# A minibinder against a Pseudomonas cysteine protease family protein

Our target was a Pseudomonas protein of the papain-like cysteine protease family, possibly a single domain of it.

Here is its sequence: MTFKMTVPKVAQDKTMSCWYAAACMVAFYREQGPRLGIPTVYAANTGVTAAQMRLLAKNEGLTDAALPVVCTAEQIEAALRQYGPLWLDGDWFGSAHIIVVTGVDTTSKEIIFNDPDGGTEKQGSVTWFNSKRYVDNPPLYQPPKS

We started from this 89-residue minibinder: MNLKKYSGELKLIAEELVMYIAKKNGFSEEDIDNAKKIFEEAIEAVLKGTETPSQIEDFIDFTKFFIKRMSPEDKEYLKNSFMEYVKNN

A model of the two together, with the target as the first chain:
């Protein structure tokens, strides 16, 4: 059974801006509109640490979601239903990168995600997801507006 | 290595060793239970002959996820335990 949300795709427009494009996707799921970001880091297009990317994403209004270190497809679905799309850092394609998980199929055990590199939708196995995700910190999500 | 030849015993050994080391390295009981499901799914696919190269690659990457988090001592213990089993069987 597939659960999938419609999340606006935002392509990163700079090589080091995956964190920002992913934050936009998660935020725009709730409410479309301009974001101002942190212009100096974004404009400089400099590499930042995972801790810095999380701080920048939190400054954009994202907050911690709860997810186990090793997840089943069903737990990913529950998190998506509870939090909406998830901002996640990992070694997804051989280097540190941010993706937005938008869905999961609990029969095929595959996640559906938007990749800010190119602004495209992709799939990967839950096993692959568990192998690549950085787990030192929880995923991030946009809380609903009250 | 012919995983089909060792499949039943490999499942038991892999689960026991991974769970032991995961406990020592601070993985929760929930994480351990979830990891068991991943190993069991991969082994079951091999036993049924339905595995794909992508599934095997993902399983290898997941195994590396655990190995990467092990101390050098635990990595050596895991390696020696597996080699001793293969040697004696």
């Amino acid at each position: 059974m597939t659960f999938k949300m419609t999340v606006p795709k935002v392509a990163q427009d700079k090589t080091m801006s995956c964190w920002y494009a992913a934050a936009c996707m998660v935020a725009f799921y709730r409410e479309q509109g301009p974001r101002l970001g942190i212009p100096t880091v974004y404009a400089a297009n400099t590499g930042v640490t995972a801790a810095q990317m999380r701080l920048l994403a939190k400054n954009e209004g994202l907050t911690d979601a709860a997810l186990p270190v090793v997840c089943t497809a069903e737990q990913i679905e529950a998190a998506l239903r509870q939090y909406g799309p998830l901002w996640l850092d990992g070694d997804w394609f051989g280097s540190a990168h941010i993706i937005v998980v938008t869905g999961v199929d609990t029969t095929s055990k595959e996640i559906i995600f938007n990749d800010p590199d190119g602004g495209t939708e992709k799939q990967g196995s839950v096993t692959w997801f568990n192998s690549k995700r950085y787990v030192d910190n929880p995923p991030l999500y946009q809380p609903p507006k009250s | 290595m012919n995983l089909k030849k060792y499949s039943g015993e490999l499942k038991l050994i892999a689960e026991e060793l991974v769970m032991y080391i995961a406990k020592k390295n601070g993985f929760s009981e929930e994480d351990i239970d979830n990891a068991k499901k991943i190993f069991e799914e991969a082994i079951e696919a091999v036993l049924k002959g339905t595995e794909t190269p992508s599934q095997i690659e993902d399983f290898i990457d997941f195994t590396k996820f655990f190995i990467k988090r092990m101390s050098p001592e635990d990595k050596e213990y895991l390696k020696n335990s597996f080699m001793e089993y293969v040697k004696n069987n």

The site included a target loop from Pro68 to Thr72, nearby Glu74 and Gln75, a patch around Lys109, and a largely helical stretch from Ser125 to Val135. The binder faced it mainly with its second and third helices. Every structure and outcome here was computed, so treat them as plausible guesses rather than measurements.

Each round mutated the best design so far, which I will call the reference. Mutated residues always belong to the binder.

## The scaffold and the aromatic contacts

Round one evaluated glutamine in place of Leu10, glycine in place of Ile21 and alanine in place of Glu51. This binder was predicted to bind more strongly than the start and became the reference. None of these positions, two in the first helix and one in a loop, steadily touched the target before or after. Binder Phe66 gained packing against target Val70, suggesting an indirect effect.

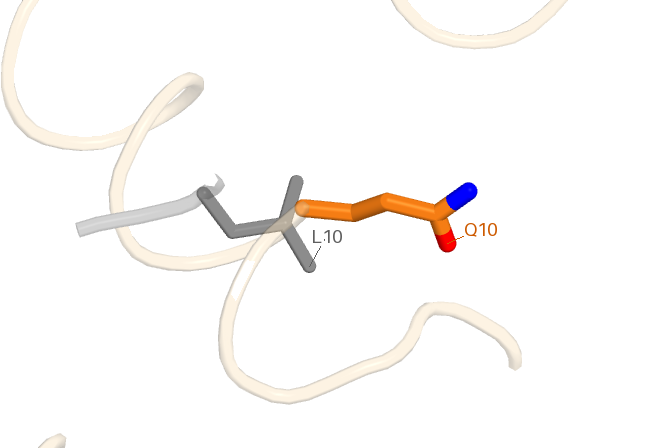
Glutamine in place of Leu10, overlaid on the new pose, with the old side chain gray, the new one orange and no target residue (blue in other close-ups) near enough to draw. Dashes in these pictures mark polar contacts in a single prediction; a bond that most other predictions lack is treated as absent in the text.

With aspartate in place of Asn25, phenylalanine in place of Glu41 and leucine in place of Phe62, the modelled complex in round two seemed far more loosely bound. Phe62 had rested against target Val70, Thr127 and Asn130, while Glu41 grazed target Lys109 and Asn25 made no lasting contact. The variant could not be placed reliably, leaving the cause open.

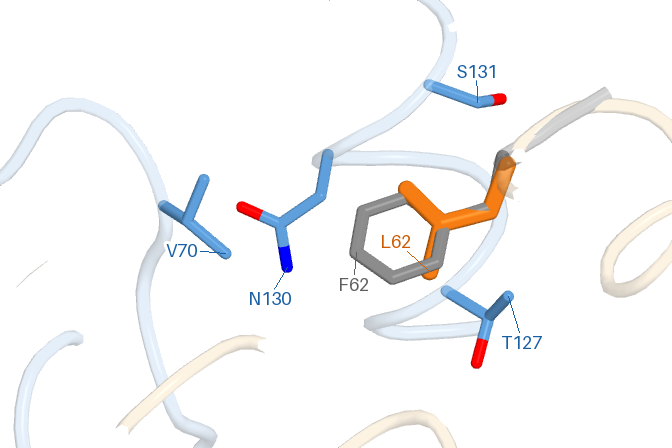
Leucine in place of Phe62, near target Val70, Thr127, Asn130 and Ser131.

In round three, predicted affinity with lysine in place of Phe27 and alanine in place of Phe65 turned out far lower. The first ring had covered target Val69, the second target Ser131 and Val135. No dependable pose remained, perhaps because both valines lost a hydrophobic partner.

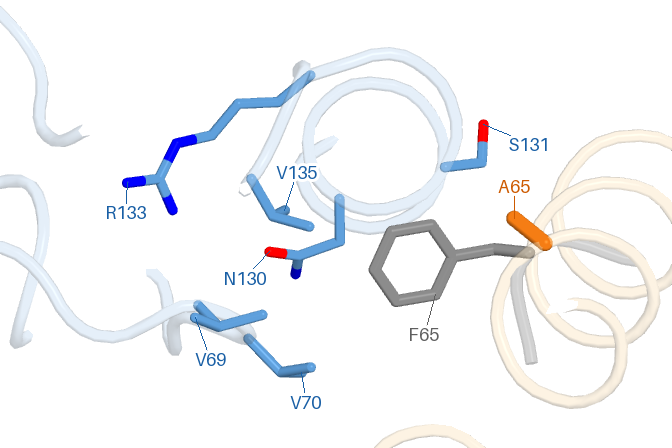
Alanine in place of Phe65, with target Ser131 and Val135.

## The polar contacts and the second helix

According to the structural model, round four's glutamate in place of Asp31, isoleucine in place of Asp58 and lysine in place of Asp61 greatly decreased binding. Asp31 had hydrogen-bonded to the target backbone at Val69 and Val70, Asp58 to target Ser125, and Asp61 had formed a salt bridge with target Lys132. The new pose was uncertain, but isoleucine cannot offer a side-chain hydrogen bond, and lysine would presumably repel Lys132.

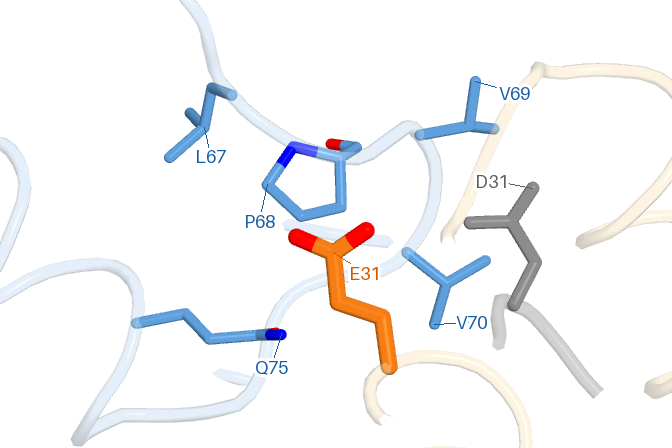
Glutamate in place of Asp31, overlaid on the earlier pose near target Val69 and Val70.

Round five, with phenylalanine in place of Asp31 and leucine in place of both Asp58 and Asp61, was expected to weaken the complex severely. No clear binding mode emerged. These greasy side chains could supply neither the aspartates' hydrogen bonds nor the salt bridge, a likely reason.

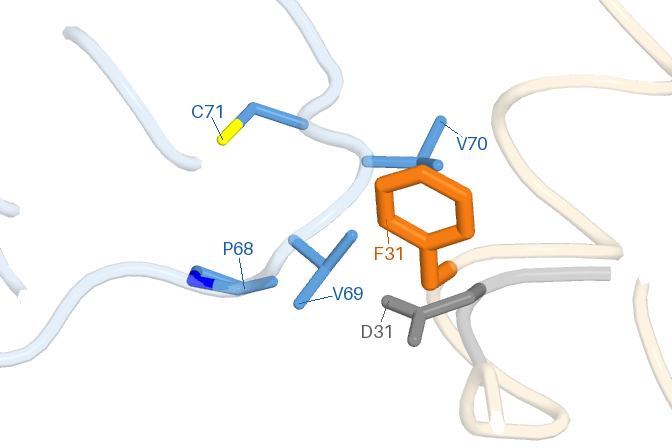
Phenylalanine in place of Asp31, overlaid on the earlier pose beside target Pro68 to Cys71.

Round six tested glutamate in place of Asp31 and histidine in place of Asn34. This binder was predicted to bind far more weakly than the reference. Asn34 had hydrogen-bonded to both the Val70 backbone and Gln75 of the target. Without a trustworthy pose, I can only infer that larger side chains fitted poorly against this loop.

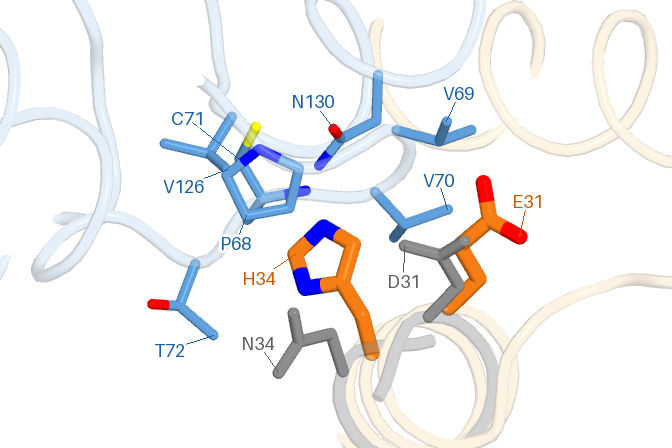
Histidine in place of Asn34 and glutamate in place of Asp31, overlaid on the earlier pose near target Val70 and Thr72.

With tryptophan in place of Ala35 and alanine in place of Ile38, round seven's modelled complex seemed much looser. Ala35 had brushed target Val70, and Ile38 had leaned on target Thr127. Crowding at one position and a cavity at the other are plausible, though the variant's placement was unresolved.

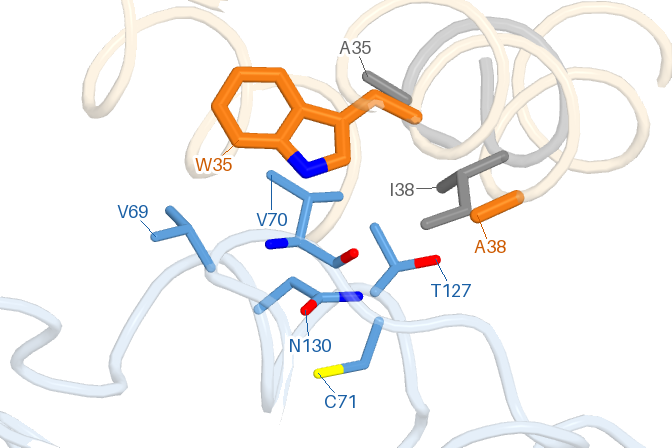
Tryptophan in place of Ala35 and alanine in place of Ile38, overlaid on the earlier pose near target Val70 and Thr127.

## Along the two contact helices

In round eight, computed affinity with aspartate in place of Glu40 and glutamate in place of Ile56 turned out higher, and both mutations were carried forward. Neither position held a steady target contact in either design, and binder Asp31 even lost its hydrogen bond to target Val69. The contacts did not explain this gain.

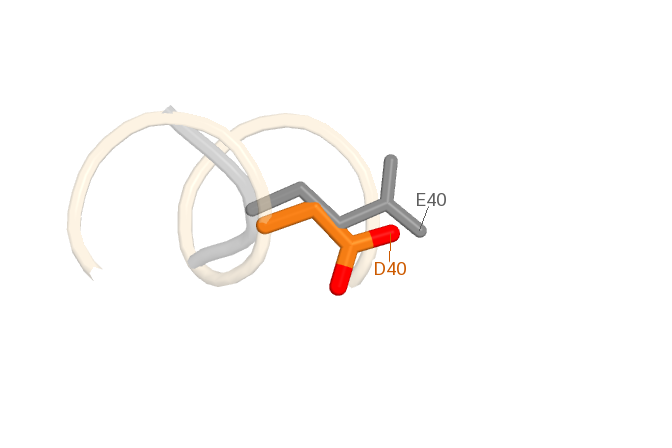
Aspartate in place of Glu40, with no target residue close enough to draw.

According to the model, round nine's glutamate in place of Lys37, phenylalanine in place of Glu41 and leucine in place of Phe62 increased binding, giving a new reference. Glu37 reached target Thr72, despite the like charge of target Glu74 nearby. Phe41 lay against target Ser108 and Lys109, where glutamate had hardly made contact. Leu62 gave up target Val70 and a backbone hydrogen bond to Ser131, but packed against Thr127, Asn130 and Ser131. Binder Ala42 and Asp58 also gained packing against target Thr127 and Trp128, respectively.

You saw two of these mutations fare badly in round two. The difference could lie in Asp25 there, Glu37 here, or round eight's mutations.

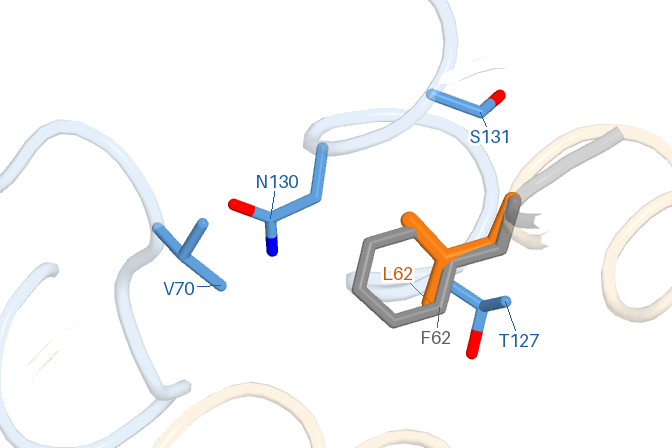
Leucine in place of Phe62, with target Val70, Thr127, Asn130 and Ser131.

Round ten's aspartate in place of Asn34, isoleucine in place of Leu62 and tryptophan in place of Phe65 were expected to weaken the complex greatly, and gave no convincing pose. Aspartate lacks the amide donor suited to the target's Val70 backbone. Isoleucine's early branch or tryptophan's bulk may also have fitted poorly around target Ser131.

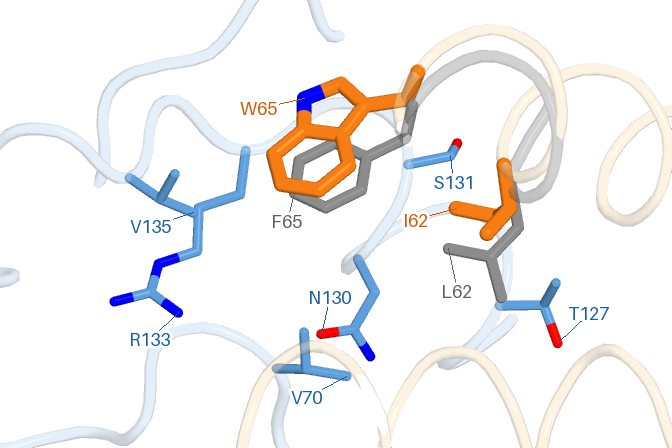
Tryptophan in place of Phe65 and isoleucine in place of Leu62, overlaid on the earlier pose near target Thr127, Ser131 and Val135.

Round eleven evaluated arginine in place of Glu30, methionine in place of Phe59 and leucine in place of Phe66. This binder was predicted to bind far more weakly. Position 30 traded a hydrogen bond with target Gln75 for packing against Pro68, position 66 nearly let go of target Val70, and position 59 still only skimmed target Thr127. Binder Ala42 and Phe65 also lost target Thr127 and Ser131, respectively, suggesting a wider loosening.

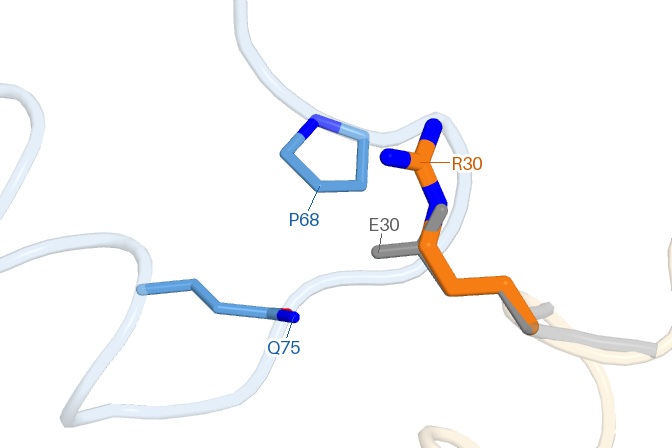
Arginine in place of Glu30, with target Pro68 and Gln75.

With methionine in place of Ala42, serine in place of Leu62 and histidine in place of Phe65, round twelve's predicted complex seemed far looser. The old residues had together covered target Thr127, Asn130, Ser131 and Val135. The pose became unreliable, possibly through lost hydrophobic surface or crowding at Thr127.

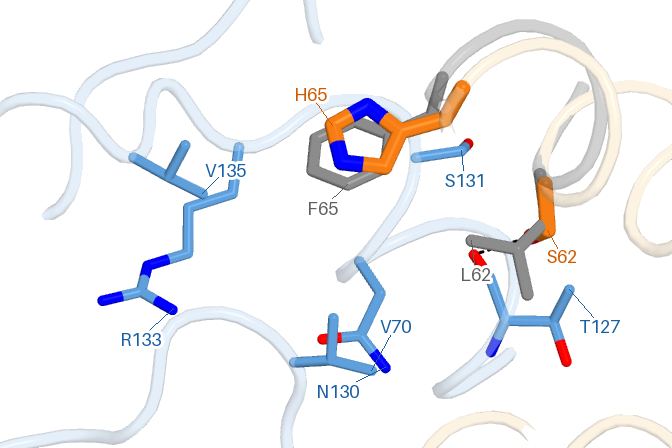
Histidine in place of Phe65 and serine in place of Leu62, near target Thr127, Ser131 and Val135.

## The edge facing the target's Val70 loop

In round thirteen, predicted affinity with aspartate in place of both Glu30 and Glu37, and methionine in place of Ala35, came out far lower. The shorter acids may have fallen short of target Gln75 and Thr72, or methionine may have crowded target Val70. There was no firm pose to settle the question.

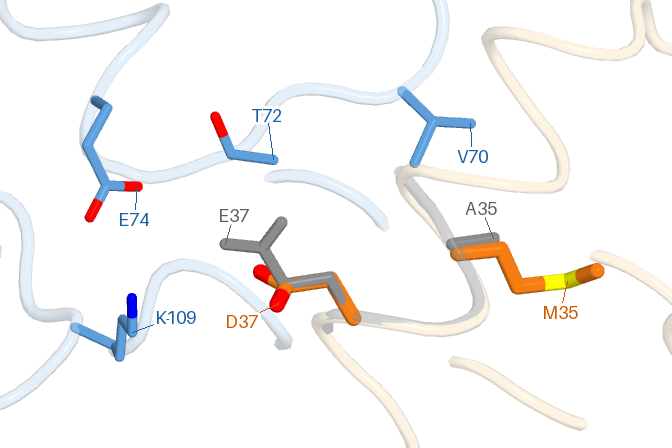
Aspartate in place of Glu37 and methionine in place of Ala35, near target Val70, Thr72 and Glu74.

In the model, round fourteen's tyrosine in place of Phe27, leucine in place of Glu30 and serine in place of Glu37 sharply decreased binding. The old residues had met target Val70, Gln75 and Thr72, respectively. The new contacts were uncertain, although leucine could not have kept the hydrogen bond to Gln75.

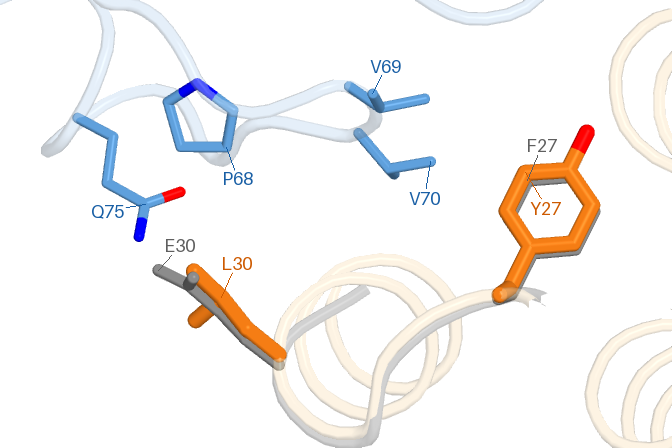
Leucine in place of Glu30 and tyrosine in place of Phe27, near target Val70 and Gln75.

Round fifteen, with leucine in place of Asp31, glutamine in place of Phe41 and serine in place of Phe65, was expected to leave the complex much weaker. Asp31 had nestled against target Val70, Phe41 against Ser108 and Lys109, and Phe65 against Ser131 and Val135. Disturbing three target patches together may explain why no credible pose survived.

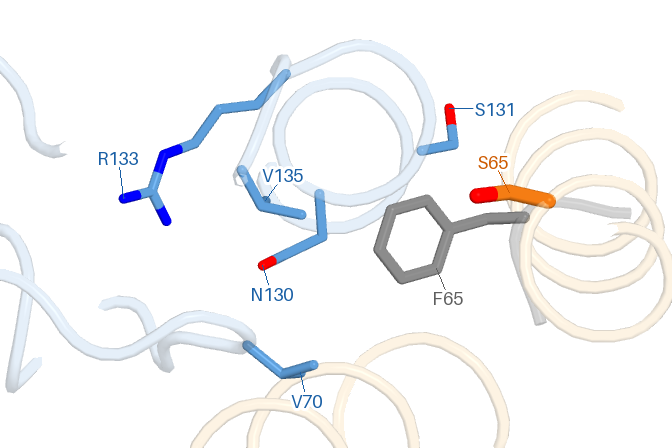
Serine in place of Phe65, overlaid on the earlier pose near target Ser131 and Val135.

## The target's Thr127 and its flanks

Round sixteen tried lysine in place of Glu30, glutamate in place of Asp58 and methionine in place of Phe59. This binder was predicted to bind far more weakly. Glu58 preserved the contacts with target Ser125, Thr127 and Trp128, and position 59 stayed marginal. Lys30, however, lost target Gln75, while binder Phe41 and Ala42 slipped off target Ser108 and Thr127. Those losses seemed the likelier cause.

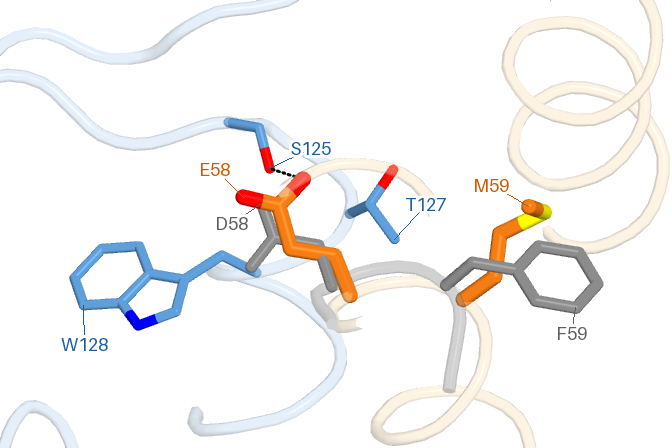
Glutamate in place of Asp58 and methionine in place of Phe59, with target Ser125, Thr127 and Trp128.

With phenylalanine in place of Ile38 and tyrosine in place of Phe59, round seventeen's modelled complex seemed much more loosely bound. Position 38 kept target Val126 but exchanged Thr127 for Thr72, while position 59 still just grazed Thr127. Binder Phe41 and Ala42 lost their packing, as though the larger residue had levered the second helix away.

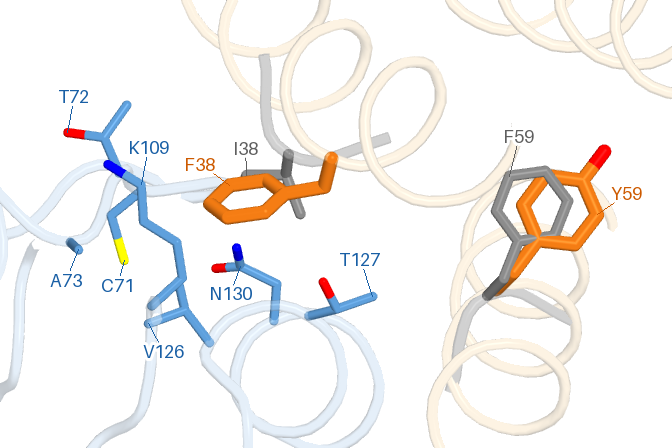
Phenylalanine in place of Ile38 and tyrosine in place of Phe59, near target Thr72, Val126 and Thr127.

In round eighteen, computed affinity with serine in place of Glu30 and valine in place of Leu62 turned out far lower. The binder had no well-defined position. Both replacements were shorter, perhaps too short for target Gln75 and the surface around Asn130.

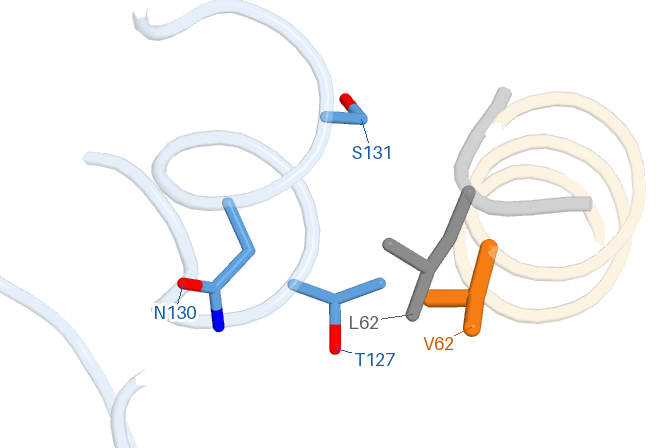
Valine in place of Leu62, with target Thr127, Asn130 and Ser131.

According to the model, round nineteen's arginine in place of Glu30 and leucine in place of Phe41 greatly decreased binding. Arginine again rested on target Pro68 without bonding to Gln75. Leucine kept target Lys109 but not Ser108, and binder Ala42 lost target Thr127, so both ends of this contact surface apparently suffered.

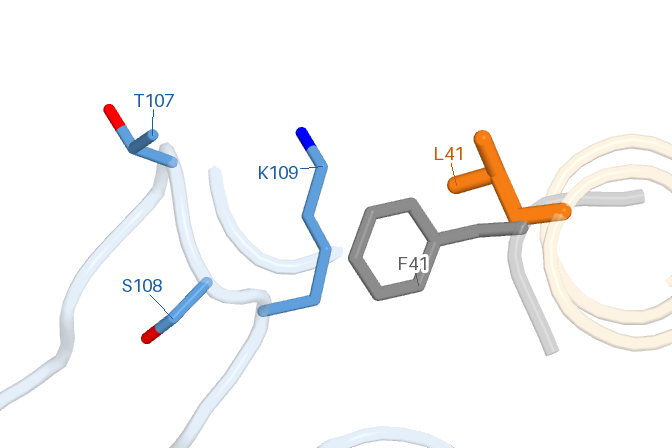
Leucine in place of Phe41, with target Thr107, Ser108 and Lys109.

## The whole interface

The best design was round nine's, predicted to bind far better than the start. It carried Gln10, Gly21 and Ala51 from round one, Asp40 and Glu56 from round eight, and its own Glu37, Phe41 and Leu62.

Here is its sequence: MNLKKYSGEQKLIAEELVMYGAKKNGFSEEDIDNAKEIFDFAIEAVLKGTATPSQEEDFIDLTKFFIKRMSPEDKEYLKNSFMEYVKNN

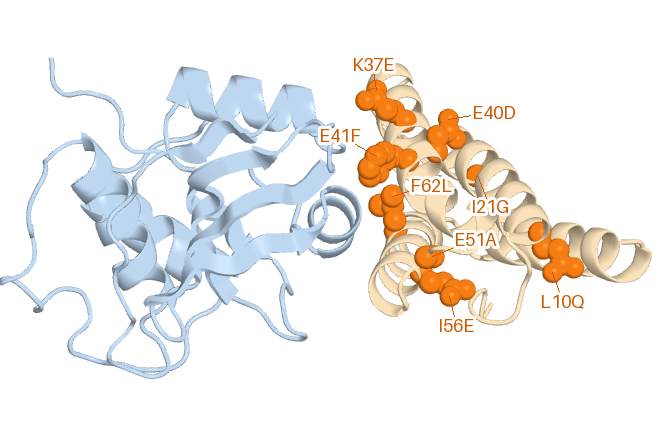
The final complex, with the target pale blue, the binder pale orange and side chains that differ from the start as orange spheres.

So what did this target want? Mutations always came in groups, so each preference is an inference. Along the target's Val70 loop, the predictions favored binder Glu30 and Asn34 hydrogen-bonding to target Gln75, with Asn34 also holding the loop backbone. A short Asp31 and the rings of Phe27 and Phe66 surrounded target Val70, and Glu37 met target Thr72.

Against the target's helical stretch, they favored closely fitted hydrophobic binder residues: Ile38, a small Ala42, Leu62 and aromatic Phe65. Beside these sat two acids, Asp58 for target Ser125 and Asp61 for target Lys132, while the Phe41 ring covered target Ser108 and Lys109.

The predictions disfavored combinations that replaced Glu30 or Asn34, stripped the contacting aspartates, added bulk at binder positions 35, 38 or 42, or exchanged Phe65. Some gains came from outside the interface, so the scaffold deserves attention too.